Researcher: The target is a cupin domain-containing protein from Actinomycetota.

Target sequence: MERWHLPSIEANGKREPRVLFSRPGCRAVLIDLNAGDELGAHRLHEHAVVEVVSGRLGLGVDGHDVECDAGTLLTFTPGETRSVRALEASRLLLLLAPWPGEGHFRDGEDADPKRMPANAAAPPLAP

Starting minibinder: SRLRRFERAVEPFGEKERNRVIEIFEEYLRGGGKSAKYFFVLFLEQMPDYPDELYERAKEFFDSQ

A model of the two together, with the target as the first chain:
């Protein structure tokens, strides 16, 4: 059993998203956004669960904007296009399952579903 | 262009990794090309196996912009 307390994770890694865990079947990523930051529209091959840990987001879904604040849980099906704009400083959790999803990587690509960039990892709490 | 500068930045890497990360950079540009955070979200989602040095090189590229 591994444990994170998402609100208390330090923001000092804000230049890039942080991977909490990655394994065959499931990947969790923590994303900190400054007010006005945007994640452009893109698609995923997985079911995605997004939890707004703090702040307030504008989400673009199929040409419509939805505003969400802390405590909101969102889900996306494979292939849905989505974009994110931070209306204020925000933290979101992105959970992808299954990881990798069917068709995520091309024929002949070597995938490492356990891949953790060393300086972008956010370790769990000590036991 | 930003694309040409990025291509030069990743030129020393193997052809598979180089071609794939350039495609990710092109998608980042098509999505507005604003926040480096968007690029790294795409990288972590889409990049196959890669040497750690490639990830660090991309970070250096954005730090130099």
């Amino acid at each position: 059993m591994e444990r994170w307390h998402l609100p208390s994770i330090e923001a000092n890694g804000k230049r890039e998203p942080r991977v909490l865990f990655s394994r065959p079947g499931c990947r969790a990523v923590l994303i900190d956004l400054n007010a006005g930051d945007e994640l452009g529209a893109h698609r995923l091959h997985e079911h995605a669960v997004v939890e707004v840990v703090s702040g307030r987001l504008g989400l673009g879904v199929d040409g419509h904007d939805v505003e969400c604040d802390a405590g909101t849980l969102l889900t996306f099906t494979p292939g849905e296009t989505r974009s994110v704009r931070a209306l204020e400083a925000s933290r979101l959790l992105l959970l992808l399952a299954p990881w990798p999803g069917e068709g995520h990587f091309r024929d002949g690509e070597d995938a490492d579903p356990k891949r953790m960039p060393a300086n972008a990892a956010a370790p769990p709490l000590a036991p | 262009s930003r694309l040409r500068r990025f291509e030069r930045a990743v030129e020393p890497f193997g052809e598979k990794e180089r071609n794939r990360v350039i495609e990710i950079f092109e998608e980042y540009l098509r999505g507005g090309g604003k926040s480096a955070k968007y690029f790294f979200v795409l990288f972590l989602e889409q990049m196959p196996d890669y040497p750690d040095e490639l990830y660090e090189r991309a970070k250096e590229f954005f730090d130099s912009q």

Modeller: All structures and mutation effects here are computed, not measured.

Researcher: Does S35R+Y50W make the binder less effective at binding the target?

Modeller: Yes, far less effective, as predicted. Binder Ser35 grazes target Asp37 and Glu38, and binder Tyr50 rests against target Arg115. With both enlarged, no reliable pose emerges, so the cause is unclear.

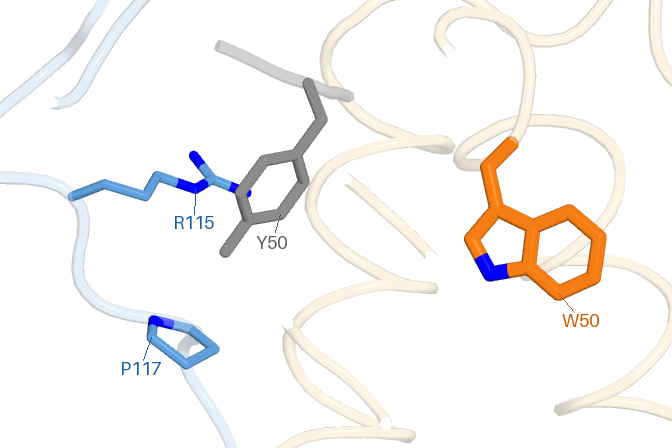
Y50W laid onto the earlier pose near target Arg115 and Pro117, with the old side chain gray, the new one orange and target residues blue. Only one of the repeated predictions is pictured each time, with dashes for its possible hydrogen bonds; the text counts only contacts that most of the models share.

Researcher: Is the Y50K+E56F variant worse at binding than the best design so far?

Modeller: Yes, it is predicted to be much worse. Lys50 hardly reaches target Arg115, perhaps repelled by its charge, and Phe56 trades a hydrogen bond to target Asn119 for packing. The binder shifts, breaking its Lys37 salt bridge to target Asp37.

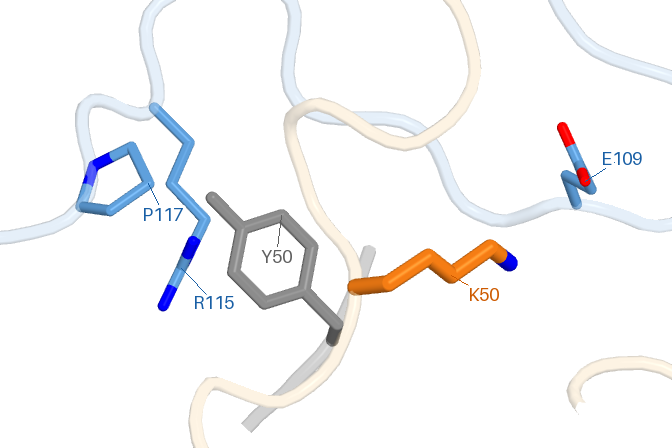
Y50K with target Glu109, Arg115 and Pro117.

Researcher: Does E45V+P48H disrupt association with the target?

Modeller: Yes, predicted association suffers. In the binder's third helix, Val45 still touches target Leu44 but cannot make glutamate's hydrogen bond to target His42. In the following loop, His48 keeps proline's contact with target Phe105 but loses Glu109.

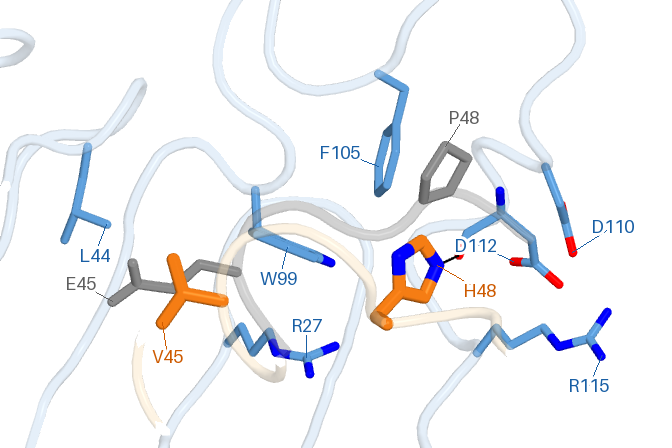
E45V+P48H with target Leu44, Trp99 and Phe105.

Researcher: What would you expect R20E+E27D to do to binding strength?

Modeller: Probably weaken it. Arg20, in the binder's second helix, packs against target Arg106 and pairs with Glu109. Reversing its charge removes both contacts, plausibly because Glu109 repels it. Asp27 loses only a glancing contact with target His42.

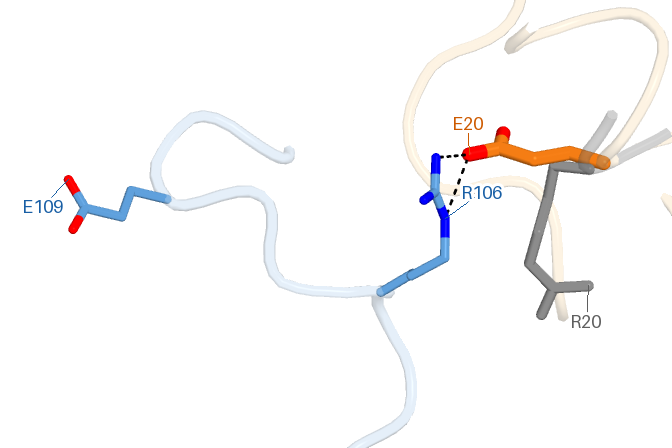
R20E with target Arg106 and Glu109.

Researcher: By your best estimate, does L44W+E45F strengthen, weaken or preserve binding?

Modeller: It weakens it greatly, by this estimate. Trp44 spreads over target Glu16, Pro17, Val19 and Arg27, while Phe45 reaches target Val29, Leu94 and Leu96. But the hydrogen bond to target His42 goes, and binder Val41 and Leu42 lose packing, suggesting that the rings unseat the helix.

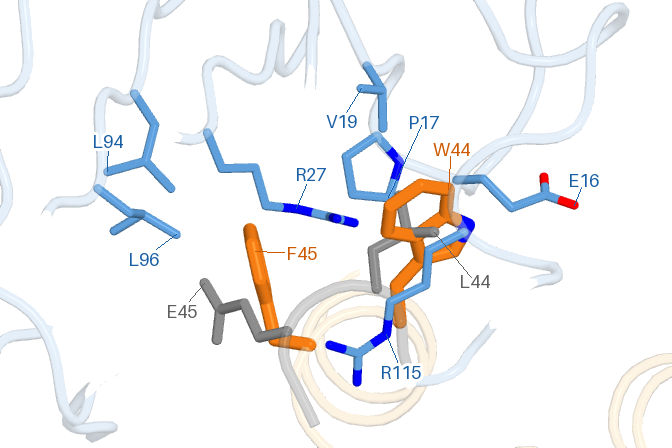
L44W+E45F with target Pro17, Val19, Arg27, Leu94 and Leu96.

Researcher: Is binding lower or higher after Y38F+Q46N?

Modeller: Higher, in the prediction, so both mutations carry forward. Phe38 keeps tyrosine's packing against target Leu39, Gly40 and His42, and the lost hydrogen bond to the Ala41 backbone seems dispensable. Binder Gln46 only brushed target His104, whereas the shorter Asn46 hydrogen-bonds to it. Either change could be responsible.

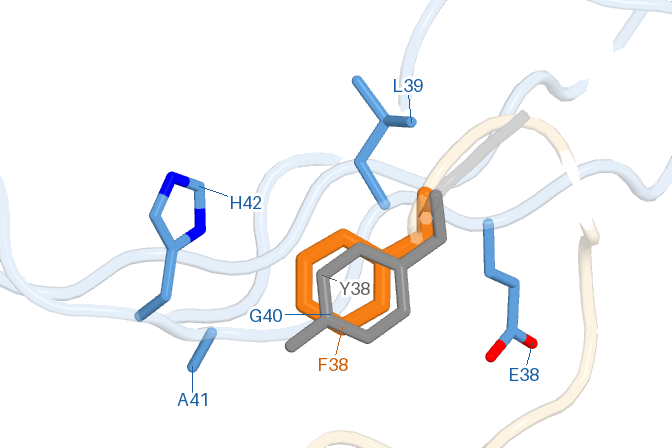
Y38F with target Leu39, Gly40, Ala41 and His42.

Researcher: Does R20L+E27T+E45K+D52F make that new design less effective?

Modeller: Yes, far less by prediction, with no dependable pose. Leu20 cannot form arginine's salt bridge to target Glu109, and Lys45 reverses an interface charge, but the four effects cannot be separated.

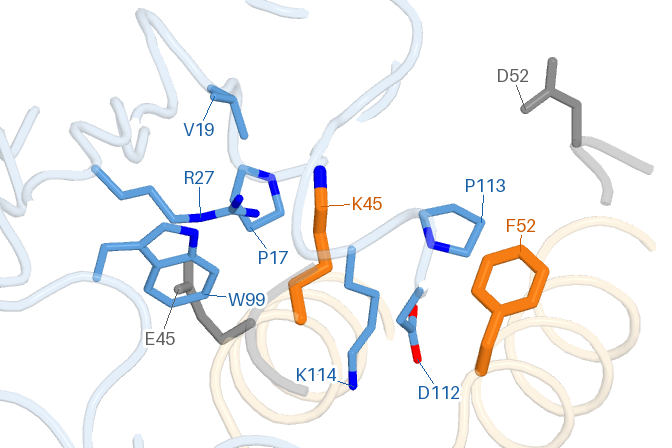
E45K+D52F with target Val19, Arg27, Trp99 and Asp112.

Researcher: Is K16R+S35N+L44Q+N46I worse than the best design so far?

Modeller: No, it is predicted to be better, and all four are kept. Binder Lys16 had no lasting contact, but Arg16 hydrogen-bonds to the backbone of target Gly108. Position 35 moves its hydrogen bond from the target's Glu38 backbone to Asp37. Gln44 packs against target Pro17 and Val19, and its amide adds a hydrogen bond to Arg27 that leucine cannot make. Ile46 bonds to target His104 through its own backbone, and binder Arg20 gains a bond to the His104 backbone. The credit belongs to the set.

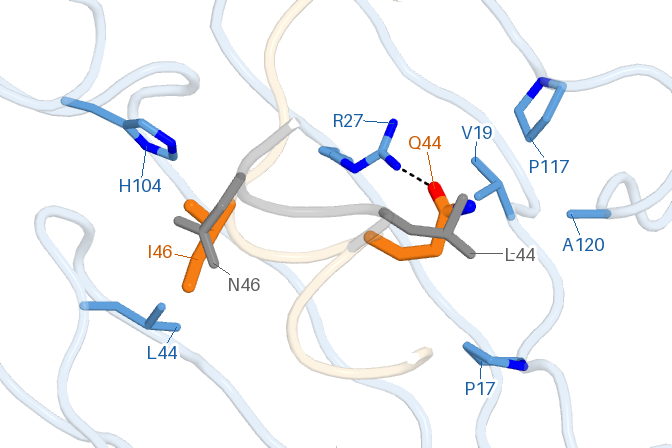
L44Q+N46I with target Pro17, Val19, Arg27 and His104.

Researcher: Does E11S+I46N disrupt association?

Modeller: Yes, it is predicted to. Binder position 11 has no stable target contact either way. Asn46 regains its side-chain hydrogen bond to target His104, but binder Arg20 loses its bond to that residue's backbone, possibly a poor trade.

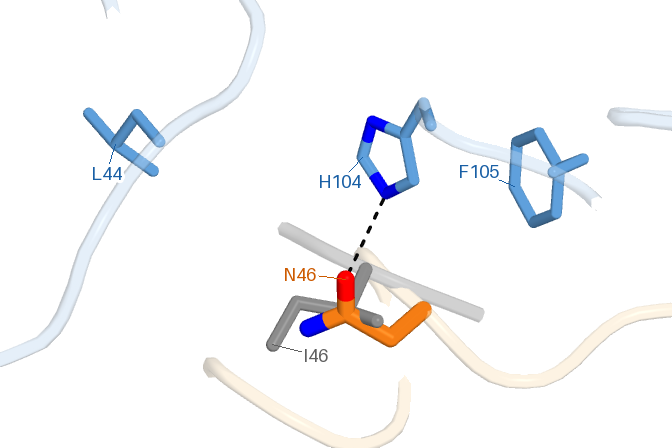
I46N with target Leu44, His104 and Phe105.

Researcher: What would you expect from E45F+D49Q?

Modeller: Probably much weaker binding. Binder Glu45 now packs against target Leu44, Leu94 and Leu96 while hydrogen-bonding to His42. Phenylalanine matches the leucine contacts but not that bond. Gln49 gives up aspartate's salt bridge to target Arg115 and leans on Phe105 instead.

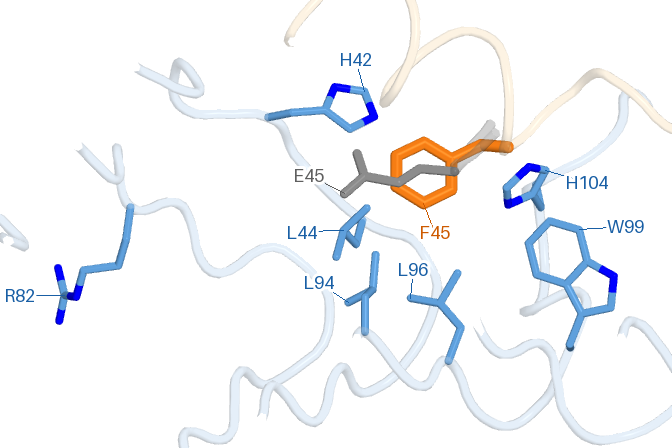
E45F with target His42, Leu44, Leu94 and Leu96.

Researcher: Would you estimate that E23R+L42D+E45L+D49N strengthens, weakens or preserves binding?

Modeller: Weakens it sharply, by this estimate, leaving no credible pose. The binder loses the acids that pair with target Arg106, His42 and Arg115, and puts a charge where its Leu42 packed against His42. Any of these could matter.

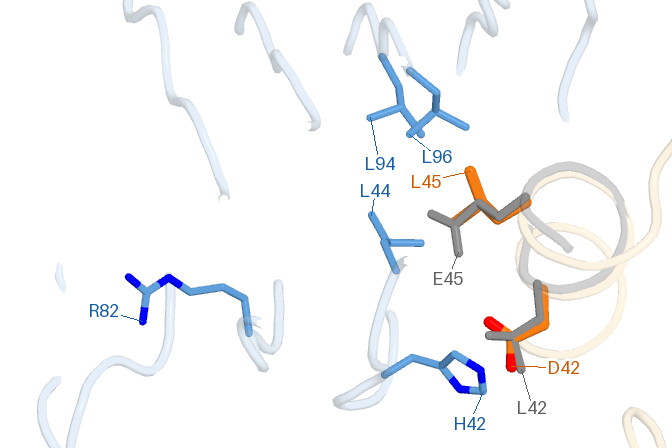
E45L+L42D with target His42, Leu44, Leu94 and Leu96.

Researcher: Is binding lower or higher after Y50F+Y55H?

Modeller: Predicted binding is far lower. Binder Tyr50 sat against target Pro117, whereas Phe50 makes just a backbone bond to Arg115. In the fourth helix, Tyr55 covered target Glu16 and Ala120, and the smaller histidine only skims Glu16. Binder Arg16 also loses its bond to target Gly108.

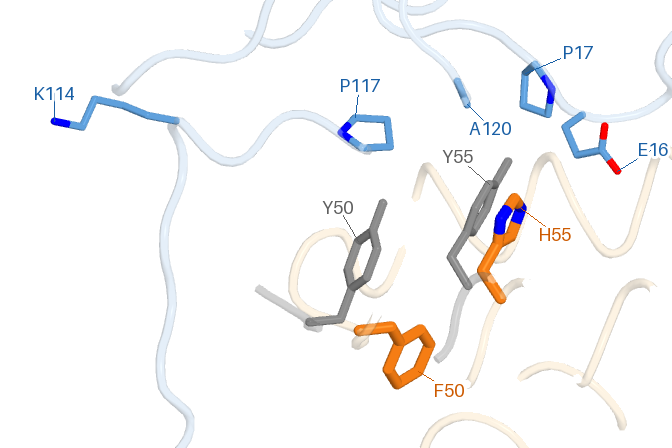
Y50F+Y55H with target Glu16, Pro117 and Ala120.

Researcher: Does E17D+I46N make the binder less effective?

Modeller: Yes, less effective in the prediction. Binder position 17 stays off the target, and Asn46 again bonds to target His104 while binder Arg20 lets go of it. Two such results suggest that isoleucine suits this background better, though the accompanying mutations could contribute.

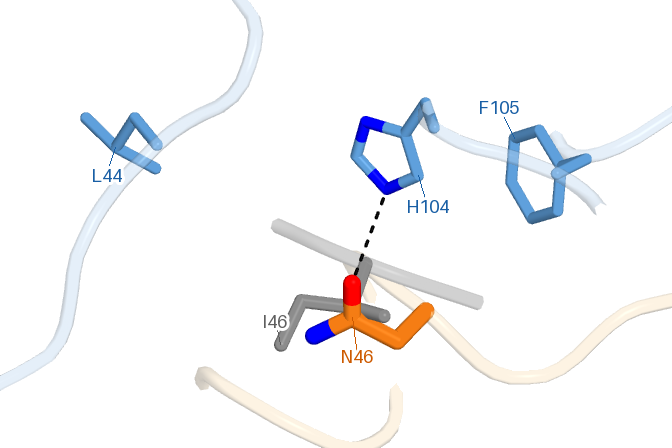
I46N with target Leu44, His104 and Phe105.

Researcher: Is E27A+N35V+D52E+K59R worse than the best design so far?

Modeller: Yes, far worse as modelled, and no pose is trustworthy. Val35 cannot make asparagine's hydrogen bond to target Asp37. D52E and K59R keep their charges but alter side chains that fitted target Arg115 and Glu16, respectively. The cause remains unresolved.

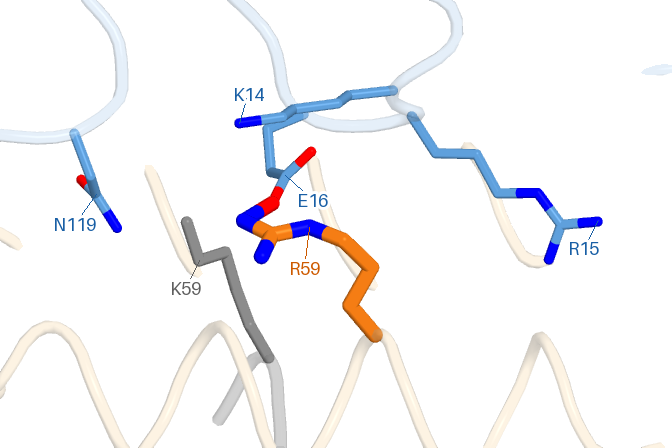
K59R with target Arg15, Glu16 and Asn119.

Researcher: Does R20Y+K59W disrupt association?

Modeller: Yes, severely, according to the prediction. Tyr20 gives up target His104, Arg106 and Glu109 for a faint touch on Arg43. Trp59 loses lysine's contacts with target Arg15 and Glu16. The binder shifts, perhaps because two separate anchors are gone.

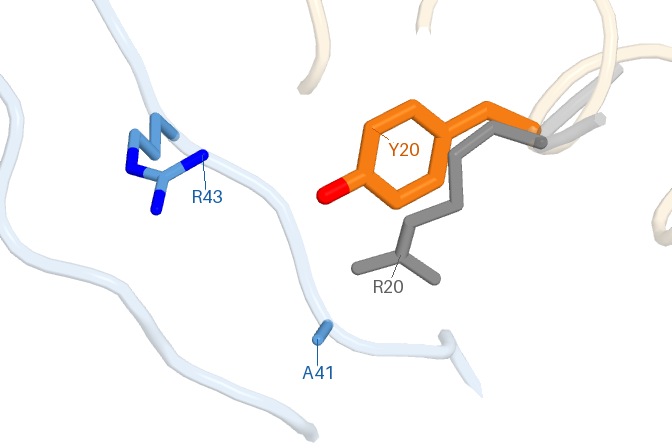
R20Y near target Ala41 and Arg43, with the old binder laid onto the new pose.

Researcher: What would you expect E23L+F62D to do?

Modeller: Probably weaken binding greatly, and no convincing pose appears. Leu23 cannot keep the salt bridge to target Arg106. Binder Phe62 hardly touches target Arg15, so any harm from aspartate there might come through the binder's fold.

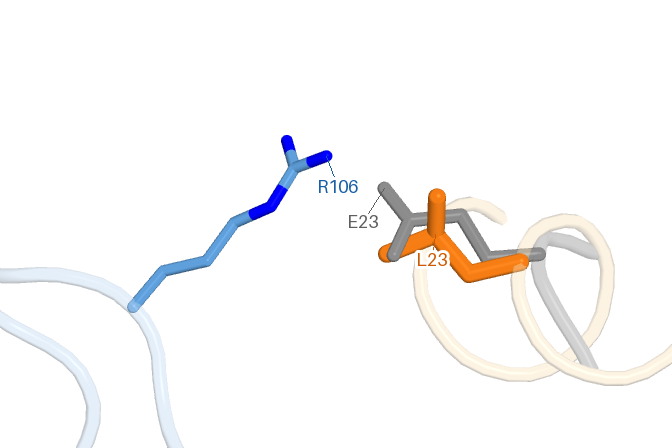
E23L with target Arg106.

Researcher: What is your best estimate for R16K+R20K+F38H+Q44L?

Modeller: Much weaker binding, by this estimate. Both lysines keep the charge, yet Lys16 leaves target Gly108 and Lys20 only grazes target His104 and Glu109, suggesting that arginine's reach and extra hydrogen-bond donors matter. Leu44 drops the side-chain bond to target Arg27. His38 adds bonds to target Gly40 and His42, apparently without compensating.

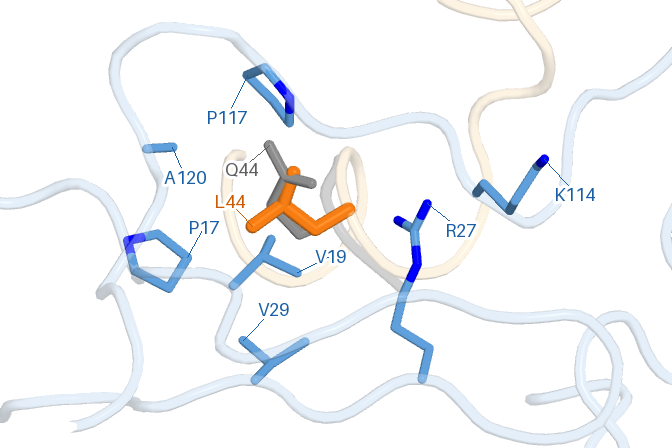
Q44L with target Pro17, Val19 and Arg27.

Researcher: Is binding lower or higher after R16N+D52V?

Modeller: Much lower, as computed. Asn16 seems too short to hold target Gly108, and Val52 loses aspartate's salt bridge to target Arg115 with nothing in its place.

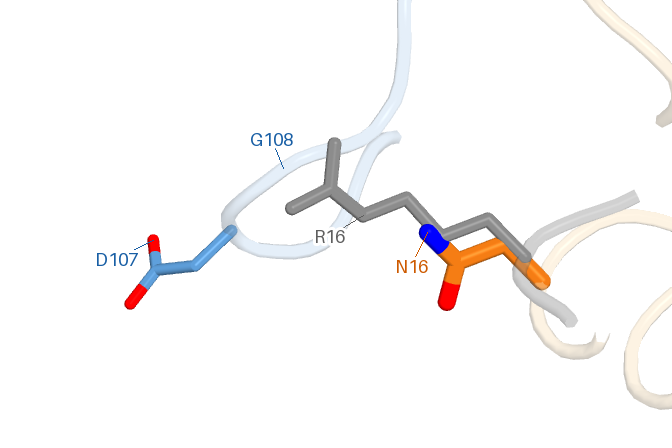
R16N with target Asp107 and Gly108.

Researcher: Does M47K+P48Y make the binder less effective?

Modeller: Yes, the prediction is far poorer, with no reliable pose. Binder Met47 just brushes target Trp99, while Pro48 packs against target Phe105 and Glu109. Losing the rigid proline may reshape this loop, but the contacts cannot settle that.

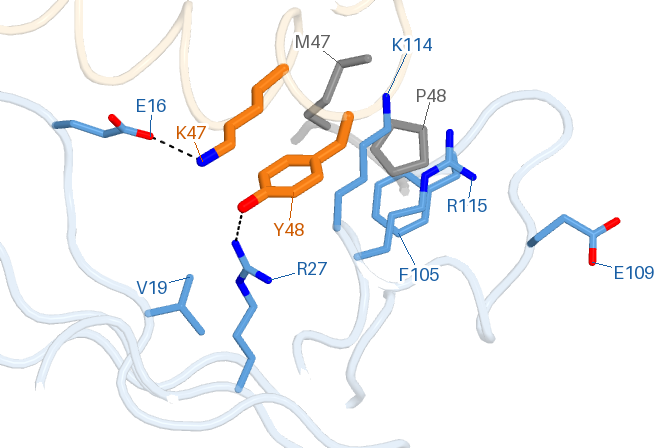
M47K+P48Y with target Arg27, Phe105, Glu109 and Arg115.

Researcher: Which design is best overall?

Modeller: The one carrying K16R+S35N+Y38F+L44Q+Q46I. It is predicted to bind far better than the start, with a confidently modelled interface.

Its sequence: SRLRRFERAVEPFGERERNRVIEIFEEYLRGGGKNAKFFFVLFQEIMPDYPDELYERAKEFFDSQ

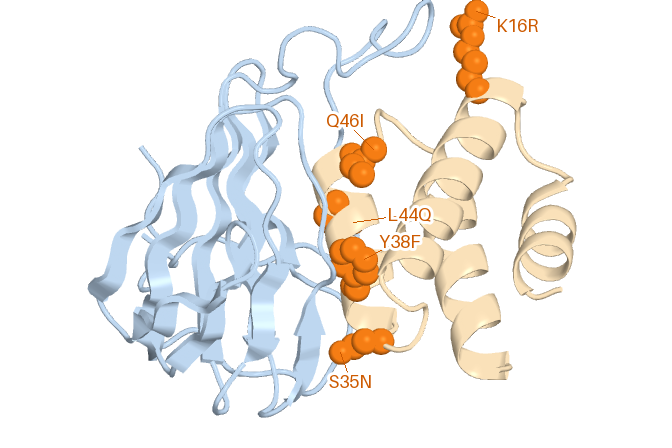
The final complex, with the target pale blue, the binder pale orange and side chains that differ from the start as orange spheres.

Researcher: What does this target want from a binder?

Modeller: The predictions favor a third helix that combines packing with well-placed polar groups. Binder Phe38, Val41 and Leu42 supply nonpolar surface around target Pro17, Ile31, Leu39 and His42. Gln44 and Glu45 both pack and hydrogen-bond, bonding to target Arg27 and His42, respectively. Isoleucine appears preferable at binder position 46, followed by proline at 48 and tyrosines at 50 and 55.

Around that core, they favor binder arginines at 16 and 20 for the target loop from His104 to Glu109, and acids at 23, 49 and 52 facing target Arg106 and Arg115. Binder Asn35 and Lys37 meet target Asp37, and binder Lys59 lies against target Glu16.

They disfavor trading these polar side chains for bulky or greasy ones, reversing their charges, or assuming that lysine can replace arginine. Every design that replaced binder Arg20 or Glu45 fared worse, although mutations always came in groups, so each single-position preference is an inference.